The starting design is a 116-residue nanobody that sits against a mostly helical face of an Hpt domain-containing protein from Comamonadaceae.

Target sequence: MTSSEASSSNQYLALDIGMAMMGSESSLRKILKTVETSLSANIPEIWKALEEDNIAVANRLLHGIKGYVPIFCTEPLVDQVTQTEVLSKTEPAAAVKPLFALLAPKLESLLVEIRAYVAQGPA

Starting nanobody: EVQLVESGGGLVQAGGSLRLFCAASGFTYSDYVAAWLRQAPGKRREWVALITSERFYAYADSVKDRFTISRDNAKNTVSLQMNSLKPEDTAIYFCARLNRGRELLWGQGTQVTVSS

The predicted pose of the binder on its target:
């Protein structure tokens, strides 16, 4: 366990827009539980689609992620998701794989941050 | 200057339906997110529904399976179809939208009144 995991400081999760939009932490946690479920499933599905040279499926999954990250994520992560999704519209899987290889660990770190936030509130 | 205008509110009997609309005027933007919230008399504003794309929708438990959020990008509108309305759905309904600049915009609200 690294010392950064003991801290409450978030690198990728940013809640100011989501809180303004949802109006309460309870609503925000409910939506973030849905995001956690969707994103945790989508990451391996994108890898599988890219490995199978199925760029249409990879783009569709990336487009879903692009839709919700502006609510919950820091601007650099939003930009990186957007860049990867845009590339997947016009380029084959081989071109998208390197960008997703850089993005995926950040999305996994985002999931850790979401889970920690959700765990702090009532069930 | 972009403004959000809600419409479609009114008085309806319990069990009835209404469809709310949220239109952006002034300048047309692609936005990331649209949401509906409501505020009942004497209560805090609460979230009702959210839509980002064809692949992500979320609803408050109290309206799940009765309300449907949708968007029409060609008309730059978001709507909320409200079926099986109950007196507890009585509230002012507000539209919120997050544009590409990550600016959160609010409408002025539209009244929905459900009589028993």
């Amino acid at each position: 366990m690294t010392s950064s995991e003991a801290s409450s400081s978030n690198q990728y999760l940013a809640l100011d827009i989501g809180m303004a939009m949802m109006g309460s932490e309870s609503s925000l946690r409910k939506i973030l539980k849905t995001v956690e479920t969707s994103l945790s499933a989508n990451i391996p599905e994108i890898w599988k689609a890219l490995e199978e040279d199925n760029i249409a499926v990879a783009n569709r999954l990336l487009h879903g992620i692009k839709g919700y990250v502006p609510i919950f994520c820091t601007e650099p992560l939003v930009d990186q998701v957007t860049q990867t999704e845009v590339l997947s519209k016009t380029e084959p899987a081989a071109a998208v794989k390197p960008l997703f290889a850089l993005l995926a660990p950040k999305l996994e770190s985002l999931l850790v941050e979401i889970r920690a936030y959700v765990a702090q509130g009532p069930a | 200057e972009v403004q959000l205008v809600e419409s479609g509110g009114g008085l309806v009997q319990a069990g009835g339906s209404l469809r709310l609309f949220c239109a952006a005027s002034g300048f047309t933007y692609s936005d990331y997110v649209a949401a509906w919230l409501r505020q009942a008399p004497g209560k805090r504003r609460e979230w009702v529904a959210l839509i980002t794309s064809e692949r992500f929708y979320a609803y408050a438990d109290s309206v799940k399976d009765r309300f449907t959020i949708s968007r029409d990008n060609a008309k730059n509108t978001v709507s909320l179809q409200m079926n099986s309305l109950k007196p507890e759905d009585t509230a002012i309904y507000f539209c919120a939208r997050l544009n590409r600049g990550r600016e959160l915009l609010w409408g002025q609200g539209t009244q929905v009144t459900v009589s028993s």

Numbering runs sequentially along each chain, not by an antibody scheme. All structures and changes in binding here come from computation, not measurement.

The binder's V33 in CDR1, framework W47, and L50 and F56 in CDR2 cover a largely hydrophobic surface that includes target M21, M22, I31, Y68 and I71. CDR3 adds L98, R102 and L104 around target I17, A20 and P70, while binder D61 forms a salt bridge with target K30.

## Positions 52 and 98

Binder T52 in CDR2 rests on target G67 and Y68, and L98 on target I17, M21, P70 and I71. What follows from T to F at position 52 with L to A at position 98?

Predicted affinity is about the same, so the start remains the running best. F52 meets target H63, G64 and G67, while A98 only grazes leucine's partners. Binder D31 and Y32 gain contacts as V33 and L50 lose some, so gains may offset losses.

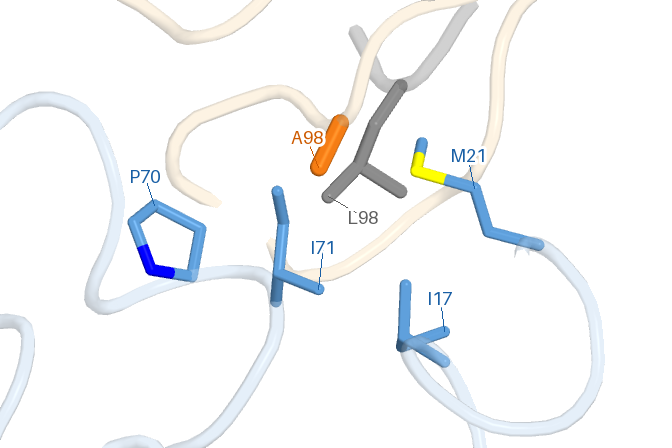
L to A at position 98 beside target I17, M21, P70 and I71, with the old side chain gray, the new one orange and target residues blue. Each close-up shows one of several predicted models, with close polar atoms joined by dashes; some don't hold up in repeat predictions, and the text doesn't count them.

## Positions 35 and 102

Binder A35 in CDR1 grazes target M21; R102 touches target I17 and hydrogen-bonds to the backbone of P70 and C73. What about A to D at position 35 with R to M at position 102?

Predicted affinity is far lower, and no reliable pose emerges. Methionine cannot make arginine's side-chain hydrogen bonds, and aspartate brings charge near a hydrophobic patch; either could be responsible.

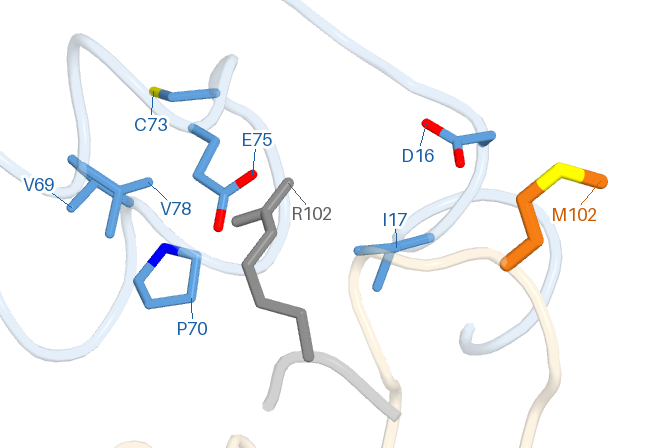
R to M at position 102, overlaid on the earlier pose, near target I17, P70 and C73.

## Positions 98 and 104

Binder L98 contacts target I17, M21, P70 and I71, and L104 contacts target A20 and M21. How do L to I at position 98 and L to M at position 104 fare?

The pair gives much lower predicted affinity. The binder shifts, and both residues keep only target M21, suggesting that shape matters here as well as hydrophobicity.

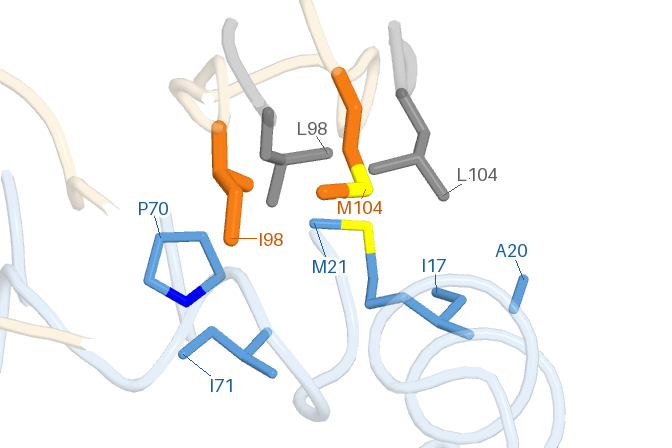
L to I at position 98 and L to M at position 104, with target I17, A20, M21, P70 and I71.

## Position 97

Binder R97 in CDR3 has no consistent target partner. Does R to L at position 97 matter?

Predicted affinity is essentially unchanged, and the swap is not kept. Leucine finds no lasting contact either, which probably explains the indifference.

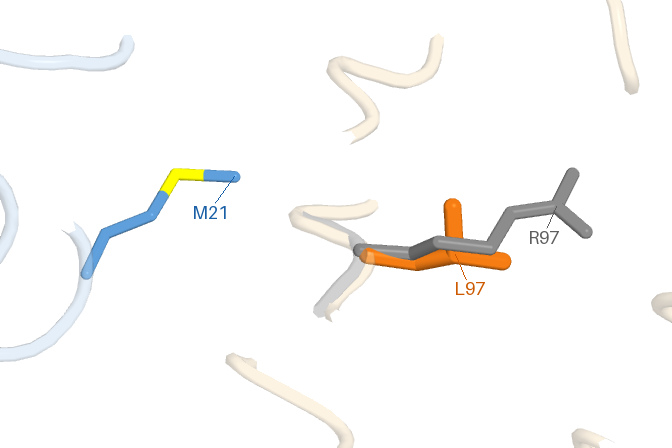
R to L at position 97, with target M21.

## Position 56

Binder F56 lies against target I31, T34, V35 and Y68. What does F to Y at position 56 do?

Predicted affinity falls sharply. Y56 holds no stable contact, and binder L50 loses target M22. The added hydroxyl may fit poorly among these mostly nonpolar helix residues.

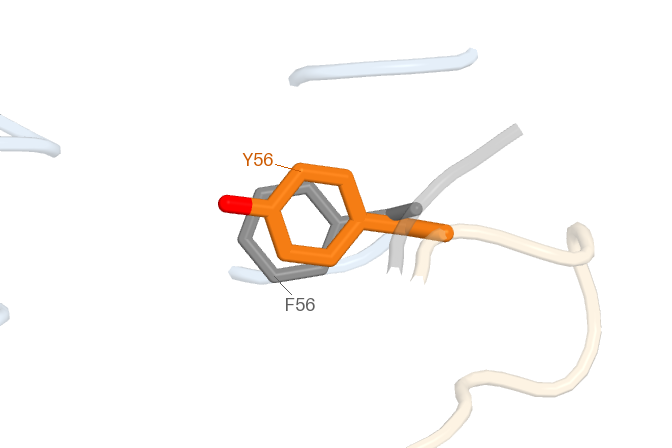
F to Y at position 56, with the old binder overlaid on the new pose and no target residue near enough to draw.

## Positions 35 and 55

Binder A35 brushes target M21, while R55 in CDR2 touches the similarly charged target R60. What happens with A to L at position 35 and R to E at position 55?

This variant has far lower predicted affinity and cannot be placed with confidence. Glutamate should complement arginine, so crowding by leucine is plausible, but the swaps are not tested separately.

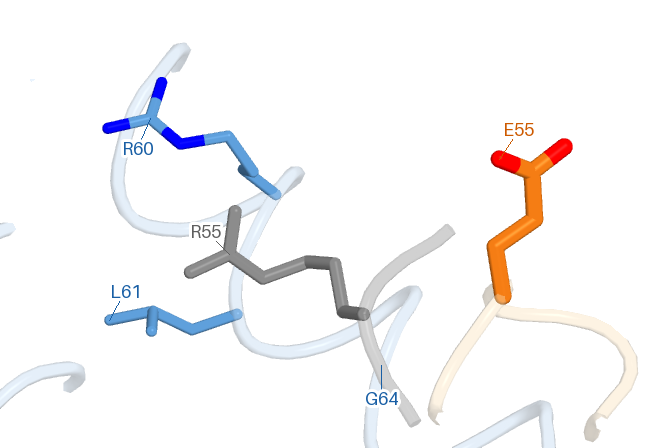
R to E at position 55, overlaid on the earlier pose, with target R60, L61 and G64.

## Position 33

Binder V33 touches target M21 and I71. How does V to Y at position 33 turn out?

Predicted affinity is much lower. Y33 lies against target G67 and P70 instead, perhaps because the ring is too large for valine's place.

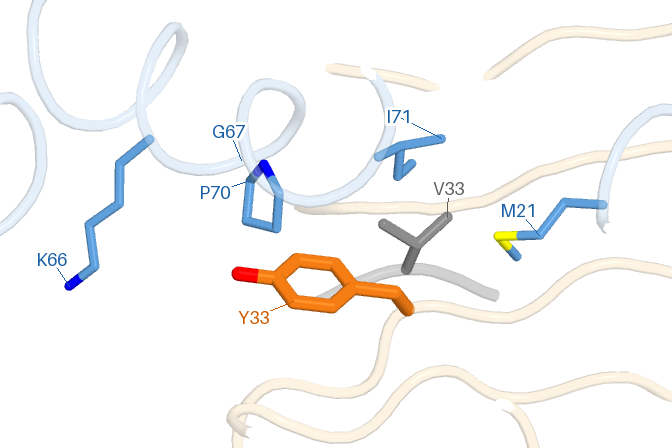
V to Y at position 33, with target M21, G67, P70 and I71.

## Position 98

Binder L98 spans target I17, M21, P70 and I71. What comes of L to Q at position 98?

A large drop in predicted affinity follows. Q98 retains only target M21; its polar amide probably suits this nonpolar patch poorly.

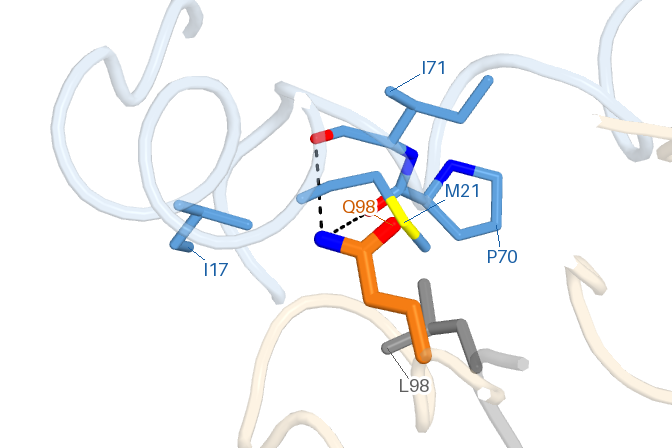
L to Q at position 98, with target I17, M21, P70 and I71.

## Position 102

Binder R102 touches target I17 and bonds to the backbone of P70 and C73. What is the effect of R to Y at position 102?

Predicted affinity is far lower. Y102 contacts target I17, T74 and E75 and hydrogen-bonds to the backbone of C73 and E75. Binder V33 and T52 also gain contacts, but L50 loses target M22, and F56 loses target T34 and V35. That lost packing may outweigh the gains.

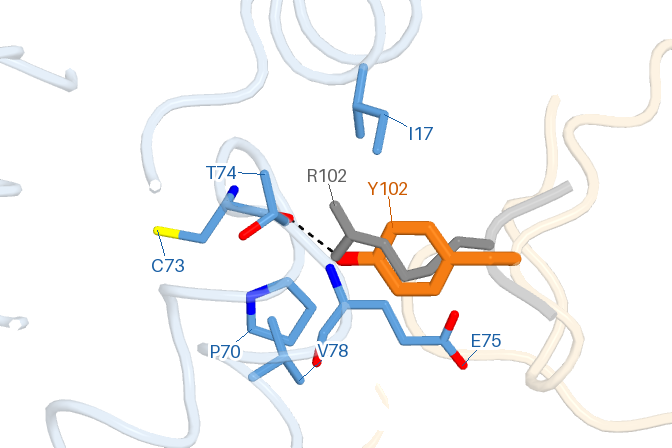
R to Y at position 102, with the old binder overlaid on the new pose, near target I17, C73, T74 and E75.

## Positions 100 and 104

In the binder's CDR3, R100 has no regular partner, while L104 meets target A20 and M21. What about R to P at position 100 with L to V at position 104?

Predicted affinity drops steeply, with no dependable pose. Proline may distort the loop, or the shorter valine may fail to reach the target.

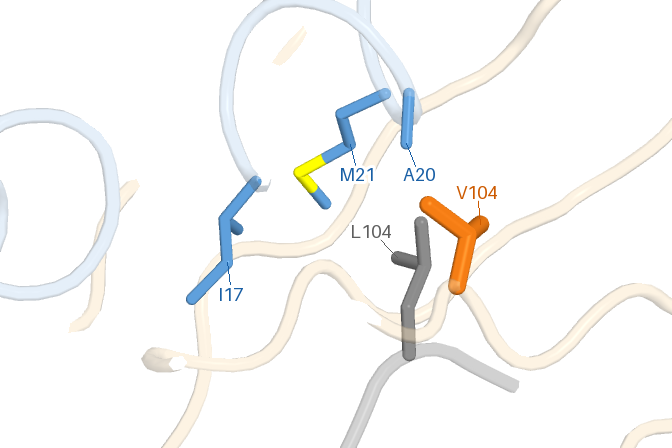
L to V at position 104, overlaid on the earlier pose, with target I17, A20 and M21.

## Positions 33 and 57

Binder V33 contacts target M21 and I71; Y57 in CDR2 makes no lasting contact. How do V to P at position 33 and Y to I at position 57 fare?

Predicted affinity is lower. The binder shifts, and P33 merely skims target G67. Binder R100 gains hydrogen bonds to the backbone of target P70 and C73, but L50 and L98 lose packing, which may cost more. Neither swap can be blamed alone.

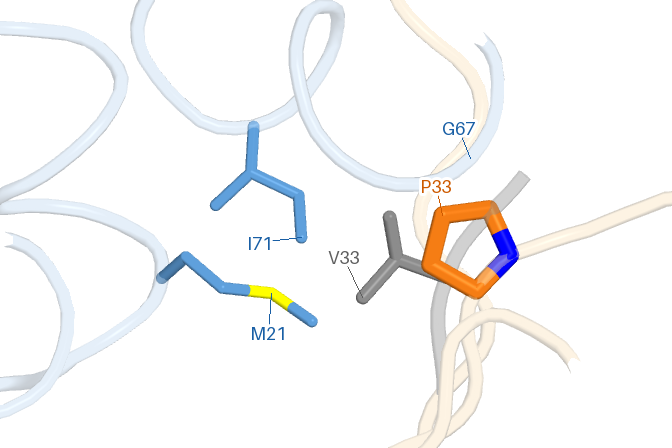
V to P at position 33, with target M21, G67 and I71.

## Position 50

Binder L50 sits against target M22, I31 and I71. What does L to N at position 50 bring?

It brings far lower predicted affinity and no trustworthy pose. Burying an amide among these hydrophobic side chains would probably leave its hydrogen-bonding needs unmet.

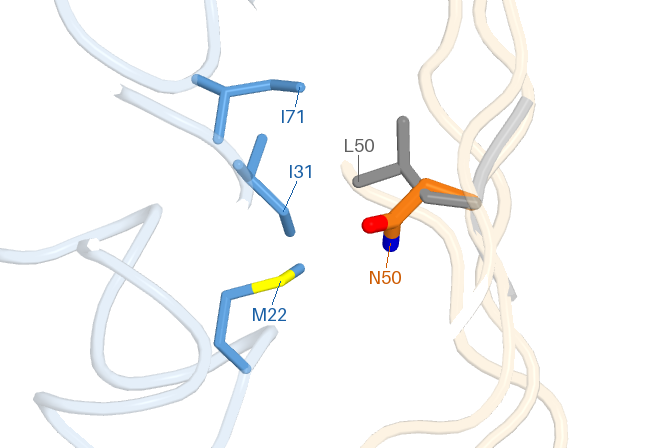
L to N at position 50, overlaid on the earlier pose, with target M22, I31 and I71.

## Position 55

Binder R55 leans on target R60, bringing two positive charges together. Does R to Y at position 55 make a difference?

Predicted affinity stays about level, and the swap is set aside. Y55 still touches target R60 without the like charge, suggesting that the repulsion costs little.

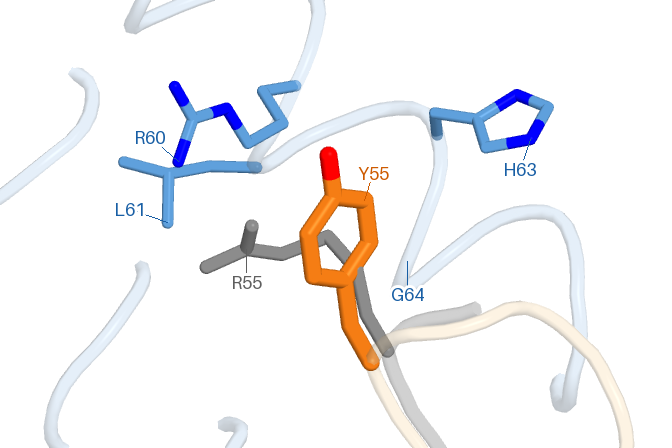
R to Y at position 55, with target R60, L61, H63 and G64.

## Leucine at position 56

The ring of binder F56 covers target I31, T34, V35 and Y68. What follows from F to L at position 56?

Predicted affinity goes down. L56 keeps only target Y68, and binder L50 loses target M22. Leucine is hydrophobic but seems too small to cover the same surface.

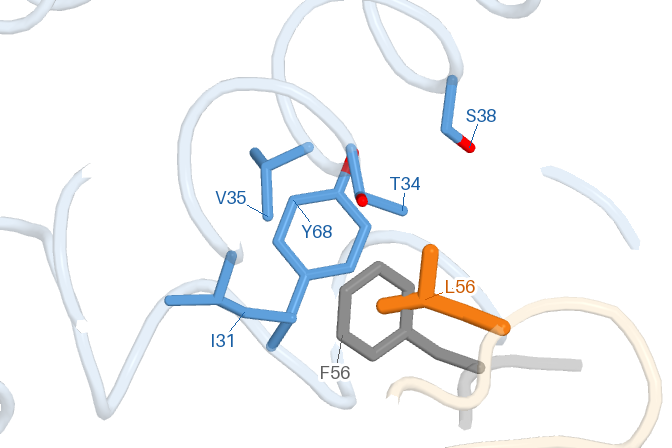
F to L at position 56, with target I31, T34, V35 and Y68.

## Serine at position 56

With binder F56 still against those four target residues, what about F to S at position 56?

Here predicted affinity is far lower. S56 has no persistent contact, and binder R102 loses its bond to the backbone of target P70. A small polar group presumably cannot replace the ring's packing.

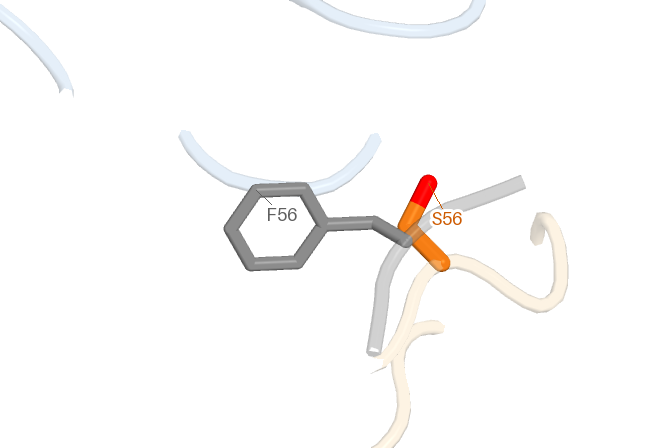
F to S at position 56, with the old binder overlaid on the new pose and no target residue near enough to draw.

## Position 53

Binder S53 in CDR2 lightly brushes target H63 and G64. How does S to N at position 53 turn out?

Predicted affinity is higher, and this variant becomes the running best. N53 rests against target H63 and hydrogen-bonds to both its backbone and side chain; binder R55 now touches that histidine too. The longer amide likely reaches partners that serine cannot.

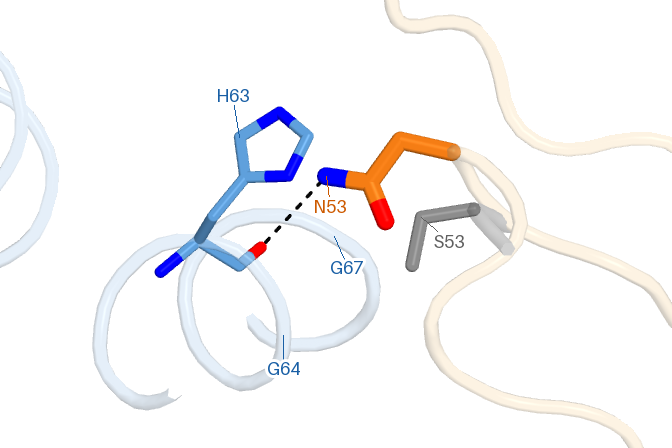
S to N at position 53, with target H63, G64 and G67.

## Positions 33 and 58

In the running best, V33 contacts target M21 and I71, and A58 in CDR2 just grazes target I31. What happens with V to P at position 33 and A to D at position 58?

Predicted affinity rises, and both swaps join N53 in the running best. P33 touches target I71. D58 lies against target I31 and T34, hydrogen-bonds to T34 and forms a salt bridge with K30, which binder D61 gives up. These contacts make aspartate the likelier contributor, though no variant isolates it.

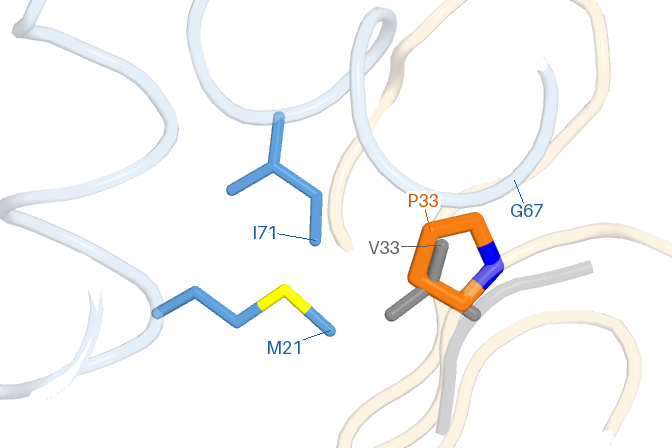
V to P at position 33, with target M21, G67 and I71.

## Positions 32 and 50

Binder Y32 in CDR1 has no stable partner, while L50 now contacts target M21, M22, I31 and I71. What comes of Y to R at position 32 with L to G at position 50?

Predicted affinity is far lower than for the running best. The binder shifts, R32 scarcely reaches target P70, and G50 keeps no regular contact. Binder W47, N53 and R55 each lose an interaction. Removing leucine probably leaves a gap, though R32 may contribute.

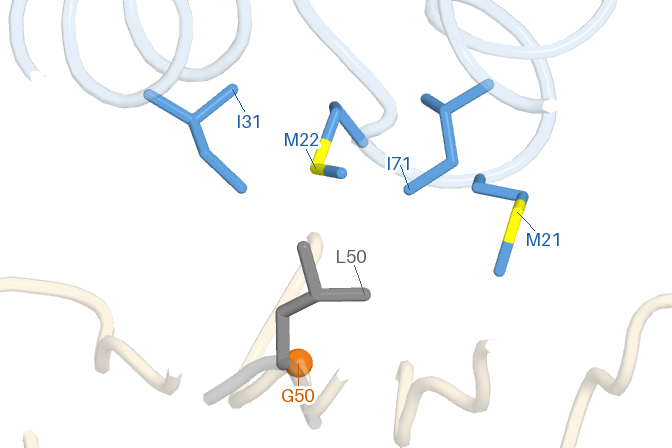
L to G at position 50, with target M21, M22, I31 and I71.

## Histidine at position 56

Binder F56 still meets target I31, T34, V35 and Y68. What does F to H at position 56 do?

The result is much lower predicted affinity. H56 touches only target G64. Binder D61 regains target K30, but L50 loses target I31 and D58 loses its hydrogen bond to target T34. The smaller, more polar ring appears ill suited to this patch.

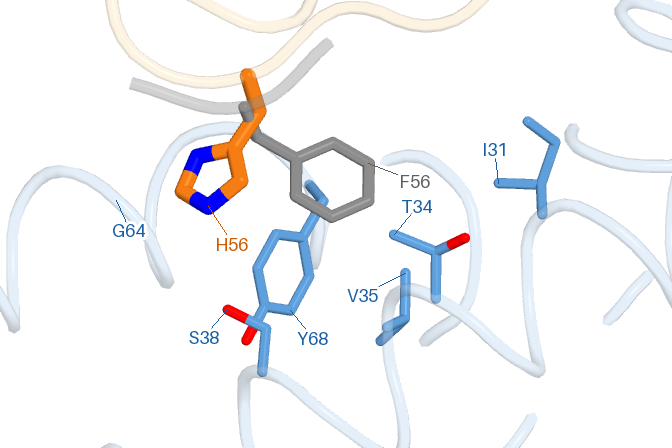
F to H at position 56, with target I31, T34, V35, G64 and Y68.

## What the target wants

The overall best design carries V to P at position 33, S to N at position 53 and A to D at position 58. Its predicted affinity is far higher than the start's, and its interface is modelled with confidence.

Final nanobody: EVQLVESGGGLVQAGGSLRLFCAASGFTYSDYPAAWLRQAPGKRREWVALITNERFYDYADSVKDRFTISRDNAKNTVSLQMNSLKPEDTAIYFCARLNRGRELLWGQGTQVTVSS

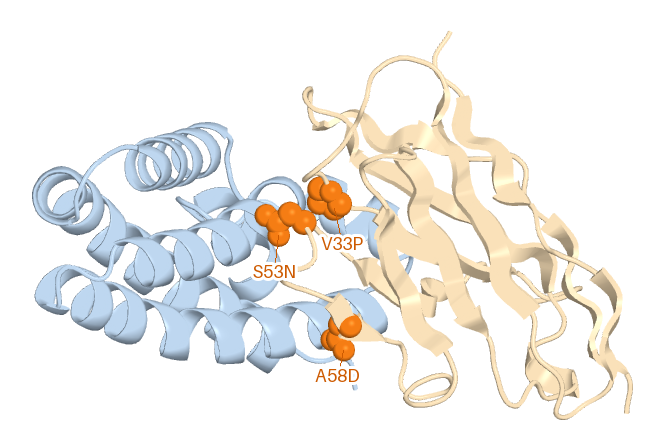
The final complex, with the target pale blue, the binder pale orange and side chains that differ from the start as orange spheres.

The predictions favor a closely fitted hydrophobic center. Binder F56 covers target I31, T34, V35 and Y68, and outperforms tyrosine, leucine, serine and histidine. Leucine is favored at binder positions 50, 98 and 104, around target M21, although position 104 is changed only in paired swaps. Binder W47 extends this surface but is never varied.

Around that center, they favor polar side chains that reach specific partners: binder N53 for target H63, R102 for the backbone of target P70 and C73, and probably D58, introduced with P33, for target K30 and T34. Binder positions 55 and 97 tolerate the single swaps tried.

The predictions argue against polar replacements at binder positions 50, 56 and 98, and against tyrosine at 33 or 102. New contacts appear most useful when the packing of binder L50 and F56 stays intact.